# Designing a nanobody against a phage replisome organizer domain

The target is a phage replisome organizer N-terminal domain-containing protein from Erysipelotrichales.

Target sequence: MAETKRYYWIKLKEDFFQDDAISWIEEQKDGKECCLFYLKLCLKSLRNQGVLVRYIGDSLIPYDEKKLAEITSTRLHIVKKSIKLLSEAGLITVMDTREIQIKEFKNLVDRKLLLKR

Starting nanobody, numbered sequentially along the chain: DVQLVESGGGVVQPGGSLRLSCVASGYIFSFYLMGWYRQAPGKEREKVAHIWTEDNIRYADSAKGRFTISRDESKNTVYLQMNSLRPEDTAAYYCRAKRINSSYPYWGQGTLVTVSS

Predicted structure:
């Protein structure tokens, strides 16, 4: 029962941690945790084109801060700080409909078709 | 606001196939969960399939393995490929669009599918 399945991954360029926005976030108190959280958001959004949403019933519902803390194993305080810092750094946008969108997501992602084991 | 126009319905023999199309206007695809529902005479409208992205798709049990939902962002169009059709698939088929974090769906006018000899 072999099936073809798409896998997604993010591209971390060799100078990722030298980027002005990333460096600025790492300089903040708890900044390393904030950067890890950003990477977790990117990975969680891969199948939703960079948008942090989930199905509930017949609807797509944004992850709120508490649910983001749960699915990323990140303290709620850090989630709140991270969303503020990441927005200020231009790495995410919180949309009017409340979902987080990863900015320039298409530049971060690659997609490869792999056989399922 | 959002207008949805279905097409592709018709009369087909059992075991046959049909492809339904839903052309959307007045919205940006990235904001809407798209879906197909159906309603047979005297029955309640029921979910057939939903699609957010190509990797975020849900099917009703009655549709799994026989129907395929897909979307074409360049044409603002959602498709329902229906294979191995059965008489119990006879219904009016409706396209639905629902914005992220909204309880208000938009509906198309419906397209009739009749499966009979």
């Amino acid at each position: 029962m072999a099936e073809t399945k798409r896998y997604y991954w993010i591209k971390l360029k060799e100078d990722f941690f030298q980027d002005d926005a990333i460096s600025w976030i790492e300089e903040q108190k708890d900044g390393k945790e904030c950067c890890l959280f950003y990477l977790k958001l990117c990975l969680k959004s891969l199948r939703n084109q960079g948008v942090l949403v989930r199905y509930i019933g017949d609807s797509l519902i944004p992850y709120d801060e508490k649910k983001l803390a749960e699915i990323t194993s990140t303290r709620l305080h850090i989630v709140k700080k991270s969303i503020k810092l990441l927005s200020e750094a231009g790495l995410i946008t919180v949309m009017d409909t409340r979902e987080i969108q990863i900015k320039e997501f298409k530049n971060l992602v690659d997609r490869k078709l792999l056989l399922k084991r | 606001d959002v207008q949805l126009v279905e097409s592709g319905g018709g009369v087909v023999q059992p075991g046959g196939s049909l492809r339904l199309s839903c052309v959307a206007s007045g919205y940006i695809f990235s904001f809407y969960l798209m879906g197909w529902y159906r309603q047979a005479p005297g029955k309640e409208r029921e979910k057939v399939a939903h699609i957010w992205t190509e990797d975020n798709i849900r099917y009703a049990d009655s549709a799994k393995g026989r129907f395929t939902i897909s979307r074409d962002e360049s044409k603002n169009t959602v498709y329902l490929q229906m294979n191995s059709l059965r008489p119990e698939d006879t219904a009016a088929y409706y396209c639905r669009a629902k914005r992220i974090n909204s309880s208000y769906p938009y509906w198309g006018q419906g397209t009739l599918v009749t499966v009979s000899s």

Every structure and outcome here is a computed prediction, with no lab measurement behind it.

## Trial 1: I100H

The binder's Ile100, in CDR3, packs against target Val53, Leu60, Pro62 and Glu99. Can histidine take its place?

Result: The variant falls far behind in the prediction, with no reliable pose. A polar ring probably suits this largely hydrophobic patch poorly.

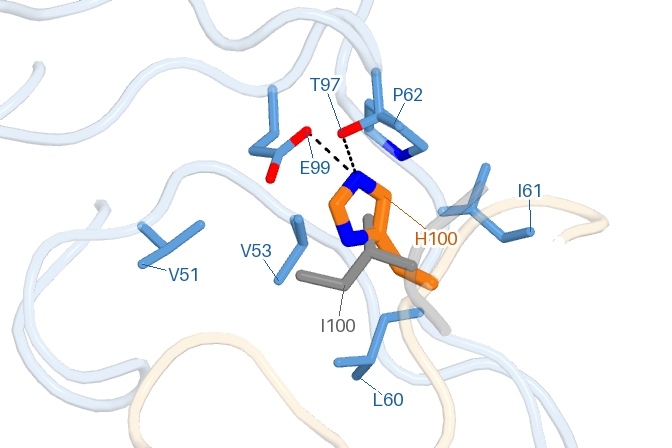
I100H near target Val53, Leu60, Pro62 and Glu99, with the old side chain gray, the new one orange and target residues blue. Each close-up shows one of several predicted models, with close polar atoms joined by dashes; the description keeps to bonds found in a majority of the models.

## Trial 2: L33F

In CDR1, Leu33 rests on target Tyr55, Ser59 and Leu60. What does phenylalanine do here?

Result: Binding is predicted to be much weaker, and no convincing complex forms. The site may lack room for a rigid ring.

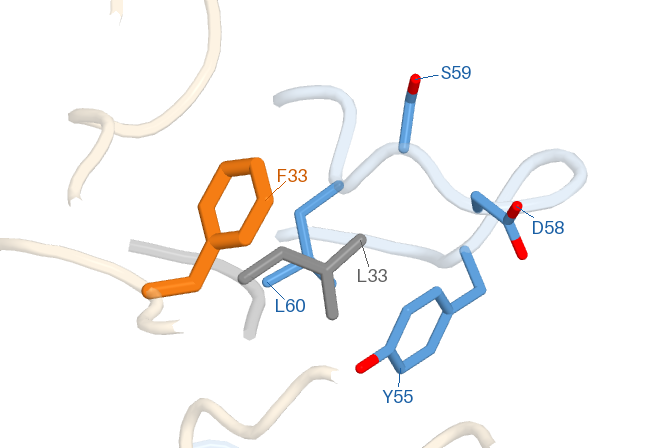
L33F beside target Tyr55, Asp58, Ser59 and Leu60.

## Trial 3: T53D and K98Y

The binder's Thr53 (CDR2) hydrogen-bonds to the target's Arg47 backbone and touches its Gln49, while Lys98 (CDR3) hydrogen-bonds to target Ser59. How do aspartate and tyrosine compare?

Result: The pair is predicted to be strongly deleterious, leaving the pose uncertain. Either edit could be responsible.

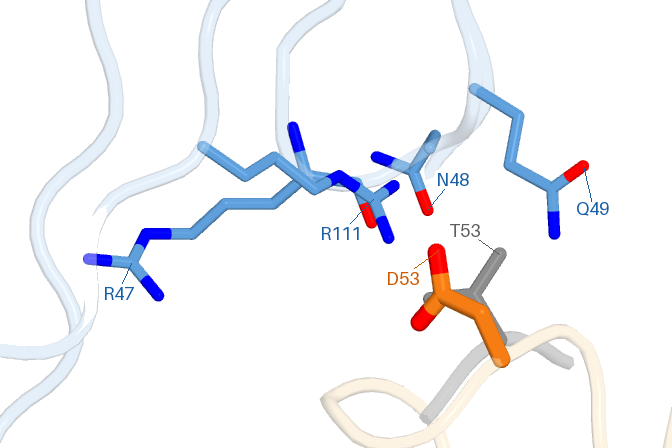
T53D near target Arg47, Asn48, Gln49 and Arg111.

## Trial 4: S30N

Ser30, in the binder's CDR1, makes no consistent target contact. Does asparagine change anything?

Result: It comes out ahead in the prediction, and S30N joins the working design. Asn30 grazes target Gln49, and binder His50 gains a hydrogen bond to target Tyr55. The longer side chain may help seat the loop, though so light a contact explains little.

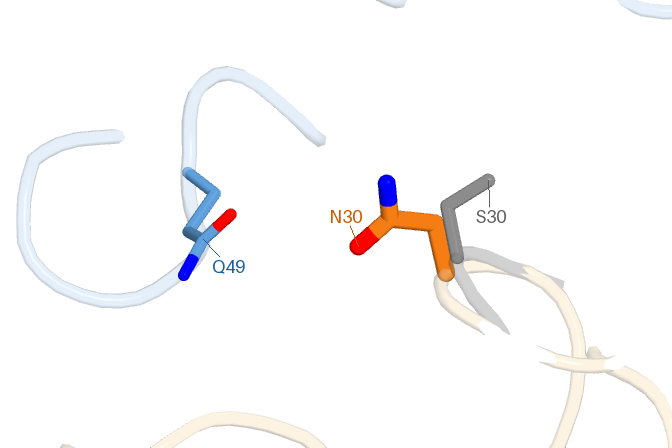
S30N beside target Gln49.

## Trial 5: L33Q and R96D

Leu33 lies against target Tyr55, Ser59 and Leu60, and the binder's Arg96 (CDR3) hydrogen-bonds to the target's Asp58 backbone. What follows from glutamine and aspartate?

Result: This variant is predicted to bind more weakly. Gln33 hydrogen-bonds to target Tyr55 and the Asp58 backbone, but binder Asp96 has no stable partner. Reduced hydrophobic packing or charge reversal near an acidic residue could outweigh the new bonds.

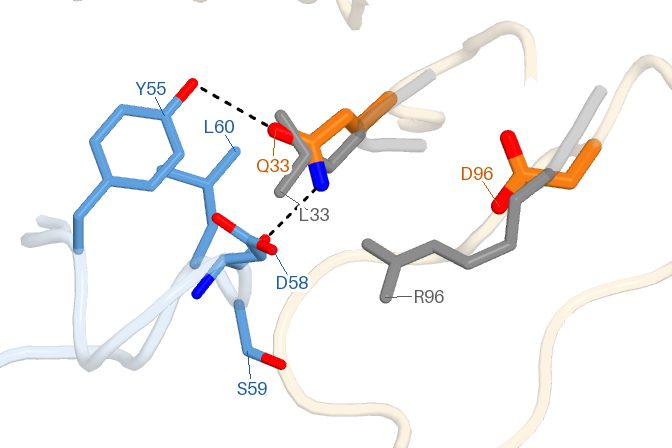
L33Q and R96D with target Tyr55, Asp58, Ser59 and Leu60.

## Trial 6: N56K

In CDR2, Asn56 hydrogen-bonds to target Asn48. How does a longer, positively charged lysine fare?

Result: Much tighter binding is predicted, so the working design takes on N56K. Lys56 packs against target Tyr55. Elsewhere, binder Asn30 reaches target Val51, binder Arg58 bonds to the target's Gly57 backbone, and framework Arg71 bonds to target Gln49. Lysine's aliphatic stem plausibly suits the aromatic ring and lets the interface settle.

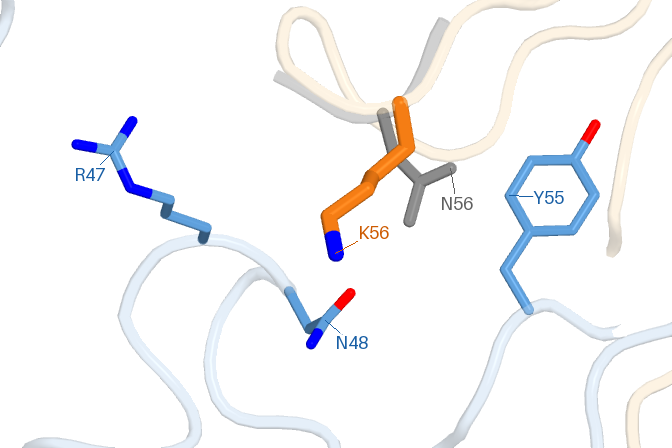
N56K among target Arg47, Asn48 and Tyr55.

## Trial 7: K98L

The binder's Lys98 now forms a salt bridge with target Asp58 and a hydrogen bond with Ser59. Will leucine serve?

Result: The edit is predicted to be deleterious. Leu98 merely rests on target Ser59, and binder Asn30 loses target Val51. Removing the charged amine, and both its bonds, is the likely cost.

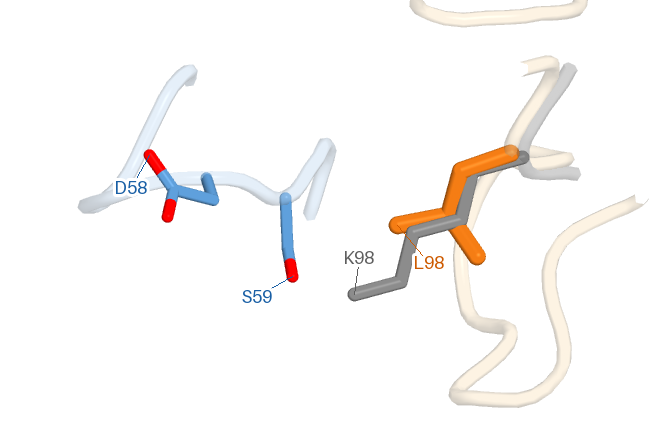
K98L next to target Asp58 and Ser59.

## Trial 8: T53W and I100L

Binder Thr53 bonds to the target's Arg47 backbone and touches Asn48 and Gln49; binder Ile100 covers the patch around target Leu60. What happens with tryptophan and leucine?

Result: The prediction puts this pair far behind, without a trustworthy pose. Tryptophan may crowd the target loop, but this trial cannot separate the edits.

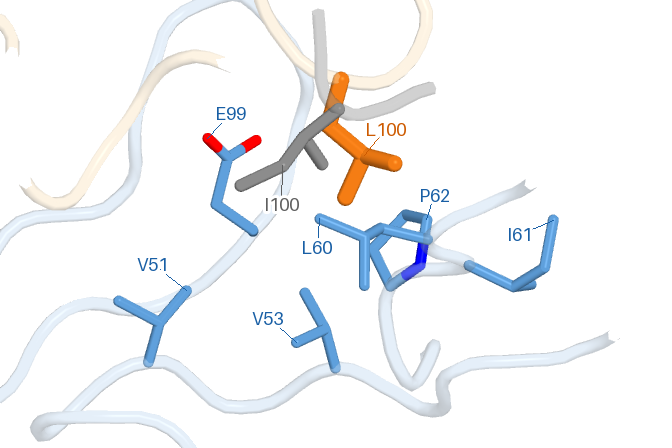
I100L near target Val53, Leu60, Pro62 and Glu99.

## Trial 9: Y32V

Tyr32, in CDR1, only brushes target Leu60. What if it shrinks to valine?

Result: Predicted binding weakens. Val32 has no lasting target contact, binder Asn30 loses contacts with target Gln49 and Val51, and binder His50 loses its bond to target Tyr55. Tyrosine may hold neighboring residues in position.

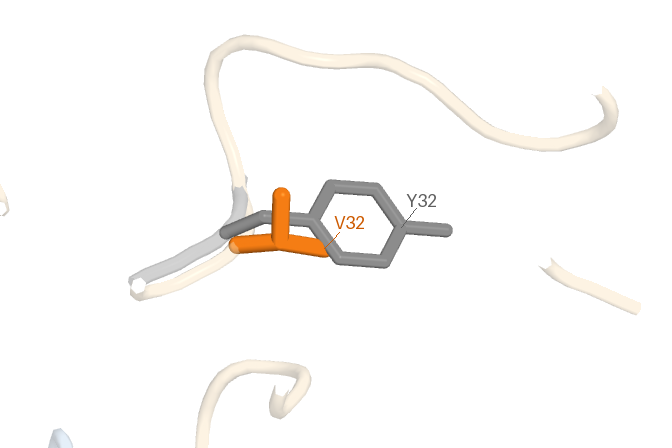
Y32V, with no target residue close enough to be drawn.

## Trial 10: D55T and I100P

The binder's Asp55 (CDR2) forms salt bridges with target Arg6 and Arg47 and hydrogen-bonds to Tyr8. Binder Ile100 sits on the hydrophobic patch. How do threonine and proline do?

Result: Together they are predicted to be highly deleterious, and no dependable pose emerges. Lost charge pairing, a distorted CDR3 or both could explain it.

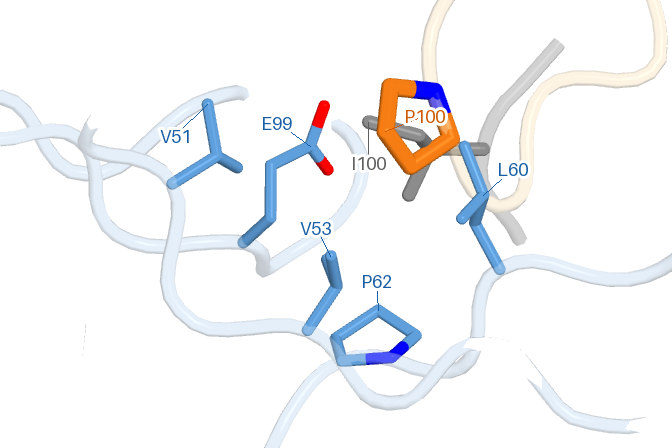
I100P near target Val53, Leu60, Pro62 and Glu99.

## Trial 11: N30S and E54P

Binder Asn30 now contacts target Gln49, Val51 and Gln101, while Glu54 (CDR2) forms salt bridges with target Arg6 and Arg111. What comes of restoring serine and introducing proline?

Result: The variant is predicted to bind far more weakly. Neither new residue holds a target contact, and the bonds from binder Asp55 to target Arg6 and binder Arg71 to target Gln49 disappear. Both edits probably contribute to thinning this polar network.

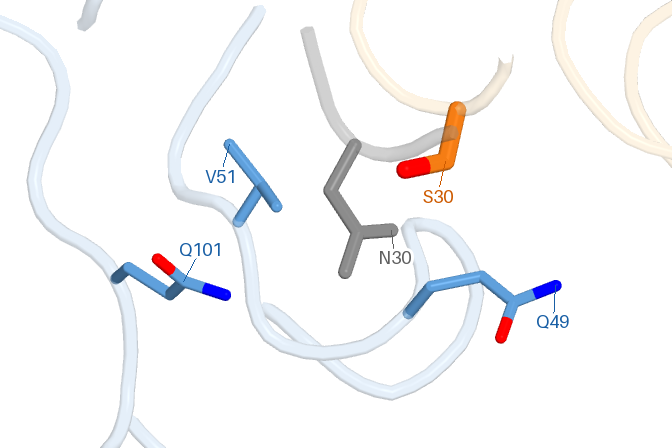
N30S with target Gln49, Val51 and Gln101.

## Trial 12: E54D

Binder Glu54 pairs with target Arg6 and Arg111. Is aspartate, with the same charge but one carbon fewer, equivalent?

Result: It comes out far behind in the prediction, with the pose unresolved. Charge alone seems insufficient, and glutamate's reach may matter.

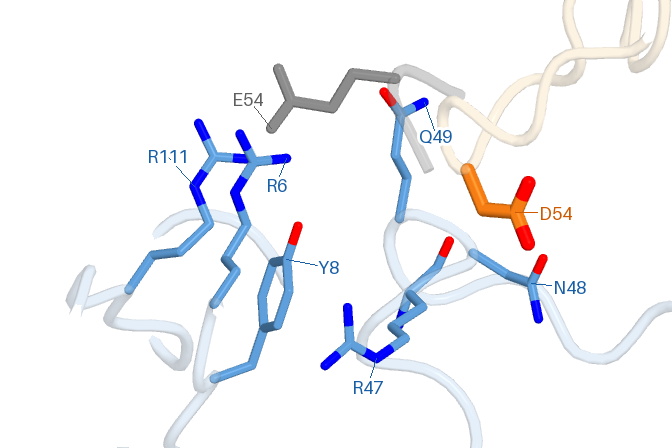
E54D, with the variant laid onto the earlier design's pose, near target Arg6, Arg47, Gln49 and Arg111.

## Trial 13: R58S and I100L

The binder's Arg58 (CDR2) packs on target Tyr55 and bonds to the backbone of Tyr55 and Gly57. Binder Ile100 touches target Val53, Leu60, Pro62 and Glu99. How do serine and leucine perform?

Result: Weaker binding is predicted. Ser58 touches target Asp58 but lacks the backbone bonds, and Leu100 trades target Val53 for Thr97. Either loss could matter. Leucine does allow a pose here, which suggests that tryptophan was the greater problem in trial 8.

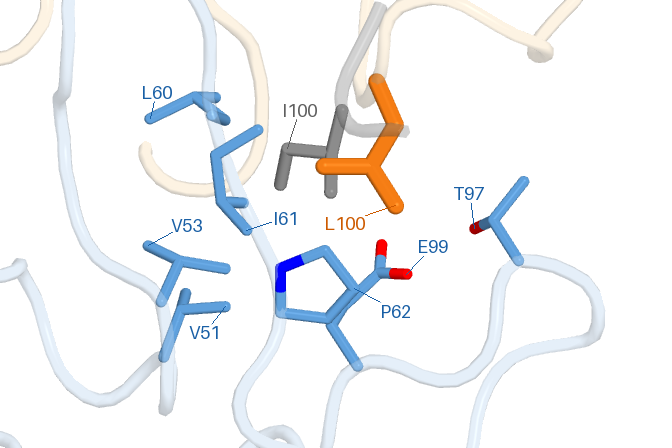
I100L among target Val53, Leu60, Pro62, Thr97 and Glu99.

## Trial 14: H50D

His50, in the binder's CDR2, hydrogen-bonds to target Tyr55 and packs against Asp58. What does aspartate bring?

Result: The edit is predicted to be severely deleterious. Asp50 loses the hydrogen bond and puts a negative charge beside target Asp58, so repulsion is a likely cause.

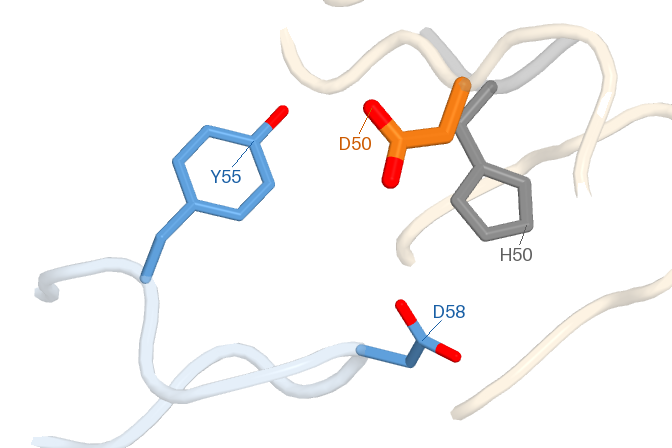
H50D beside target Tyr55 and Asp58.

## Trial 15: R99H and I100W

In CDR3, Arg99 leans on target Thr97, and Ile100 covers the patch around target Leu60. How are histidine and tryptophan received?

Result: The pair lands far behind in the prediction, with no credible pose. Tryptophan may be too bulky for the patch, although histidine's share is unknown.

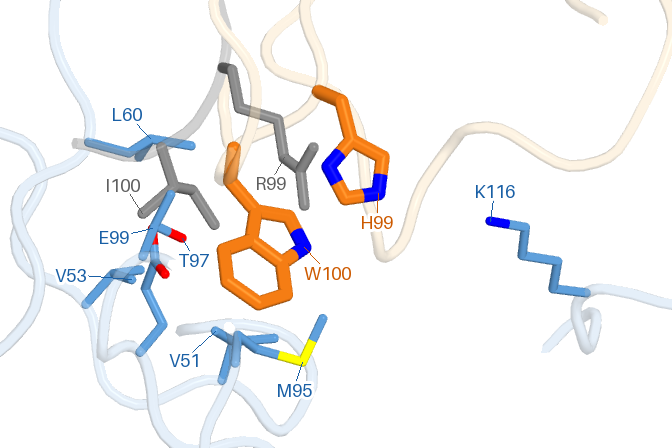
I100W and R99H near target Val53, Leu60, Met95, Thr97 and Glu99.

## Trial 16: F31R and W52F

Binder Phe31 (CDR1) lightly touches target Met95 and Gln101. Binder Trp52 (CDR2) hydrogen-bonds to target Asn48 and packs on Val51, Val53, Tyr55 and Leu60. What do arginine and phenylalanine make of these sites?

Result: The pair is predicted to be beneficial and enters the working design. Arg31 packs on target Met95 and forms a salt bridge with Asp96. Phe52 gives up the hydrogen bond but packs against target Asn48, Val51, Val53 and Leu60. The new charge pair or the smaller ring's fit may help; neither edit is tested alone.

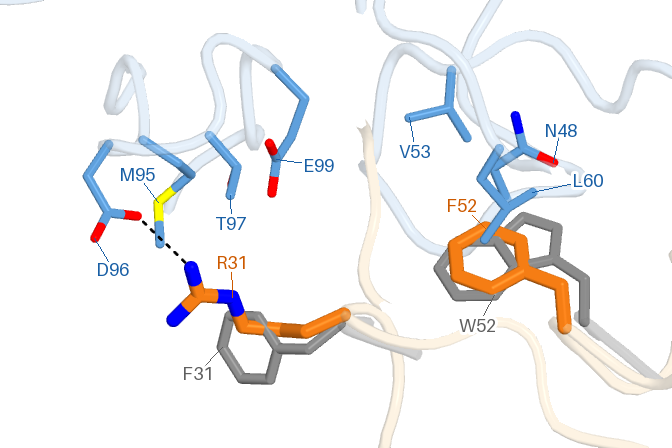
W52F and F31R with target Asn48, Val53, Leu60, Met95 and Asp96.

## The final design

The best design overall carries S30N, F31R, W52F and N56K, and is predicted to bind much more tightly than the start, with a confidently modelled interface.

Final sequence: DVQLVESGGGVVQPGGSLRLSCVASGYIFNRYLMGWYRQAPGKEREKVAHIFTEDKIRYADSAKGRFTISRDESKNTVYLQMNSLRPEDTAAYYCRAKRINSSYPYWGQGTLVTVSS

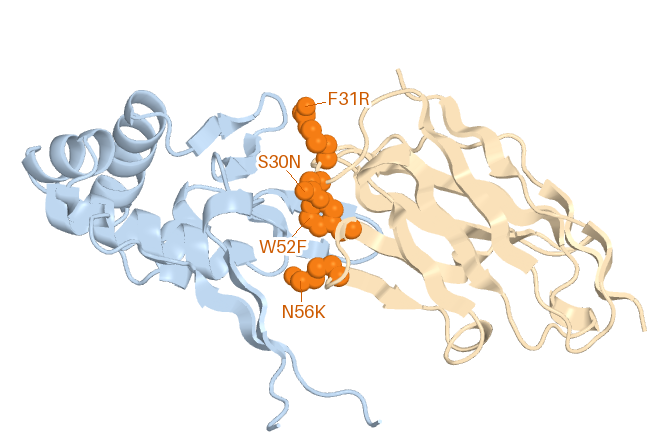
The final complex, with the target pale blue, the binder pale orange and side chains that differ from the start as orange spheres.

## What this target wants

The predictions favor well-fitted hydrophobic side chains over target Val51, Val53, Tyr55, Leu60 and Pro62, supplied by binder Leu33, Phe52 and Ile100. Lys56 adds packing on target Tyr55, and binder Tyr32 seems to give indirect support.

Around that core, they favor complementary charges and hydrogen bonds. Binder Lys47, His50, Arg58, Arg96 and Lys98 engage the target's Tyr55-to-Ser59 stretch, including acidic Asp58, while binder Arg31 and Arg99 pair with target Asp96. Binder Asp55 meets target Arg47 and Arg111, binder Thr53 bonds to the Arg47 backbone, and binder Asn30, Glu54 and Arg71 bond to target Gln49.

Single edits argue against phenylalanine at binder position 33, valine at 32, histidine at 100, leucine at 98, a shorter acid at 54 and negative charge at 50. Paired edits add less certain warnings against tryptophan at 53 or 100 and proline at 54 or 100.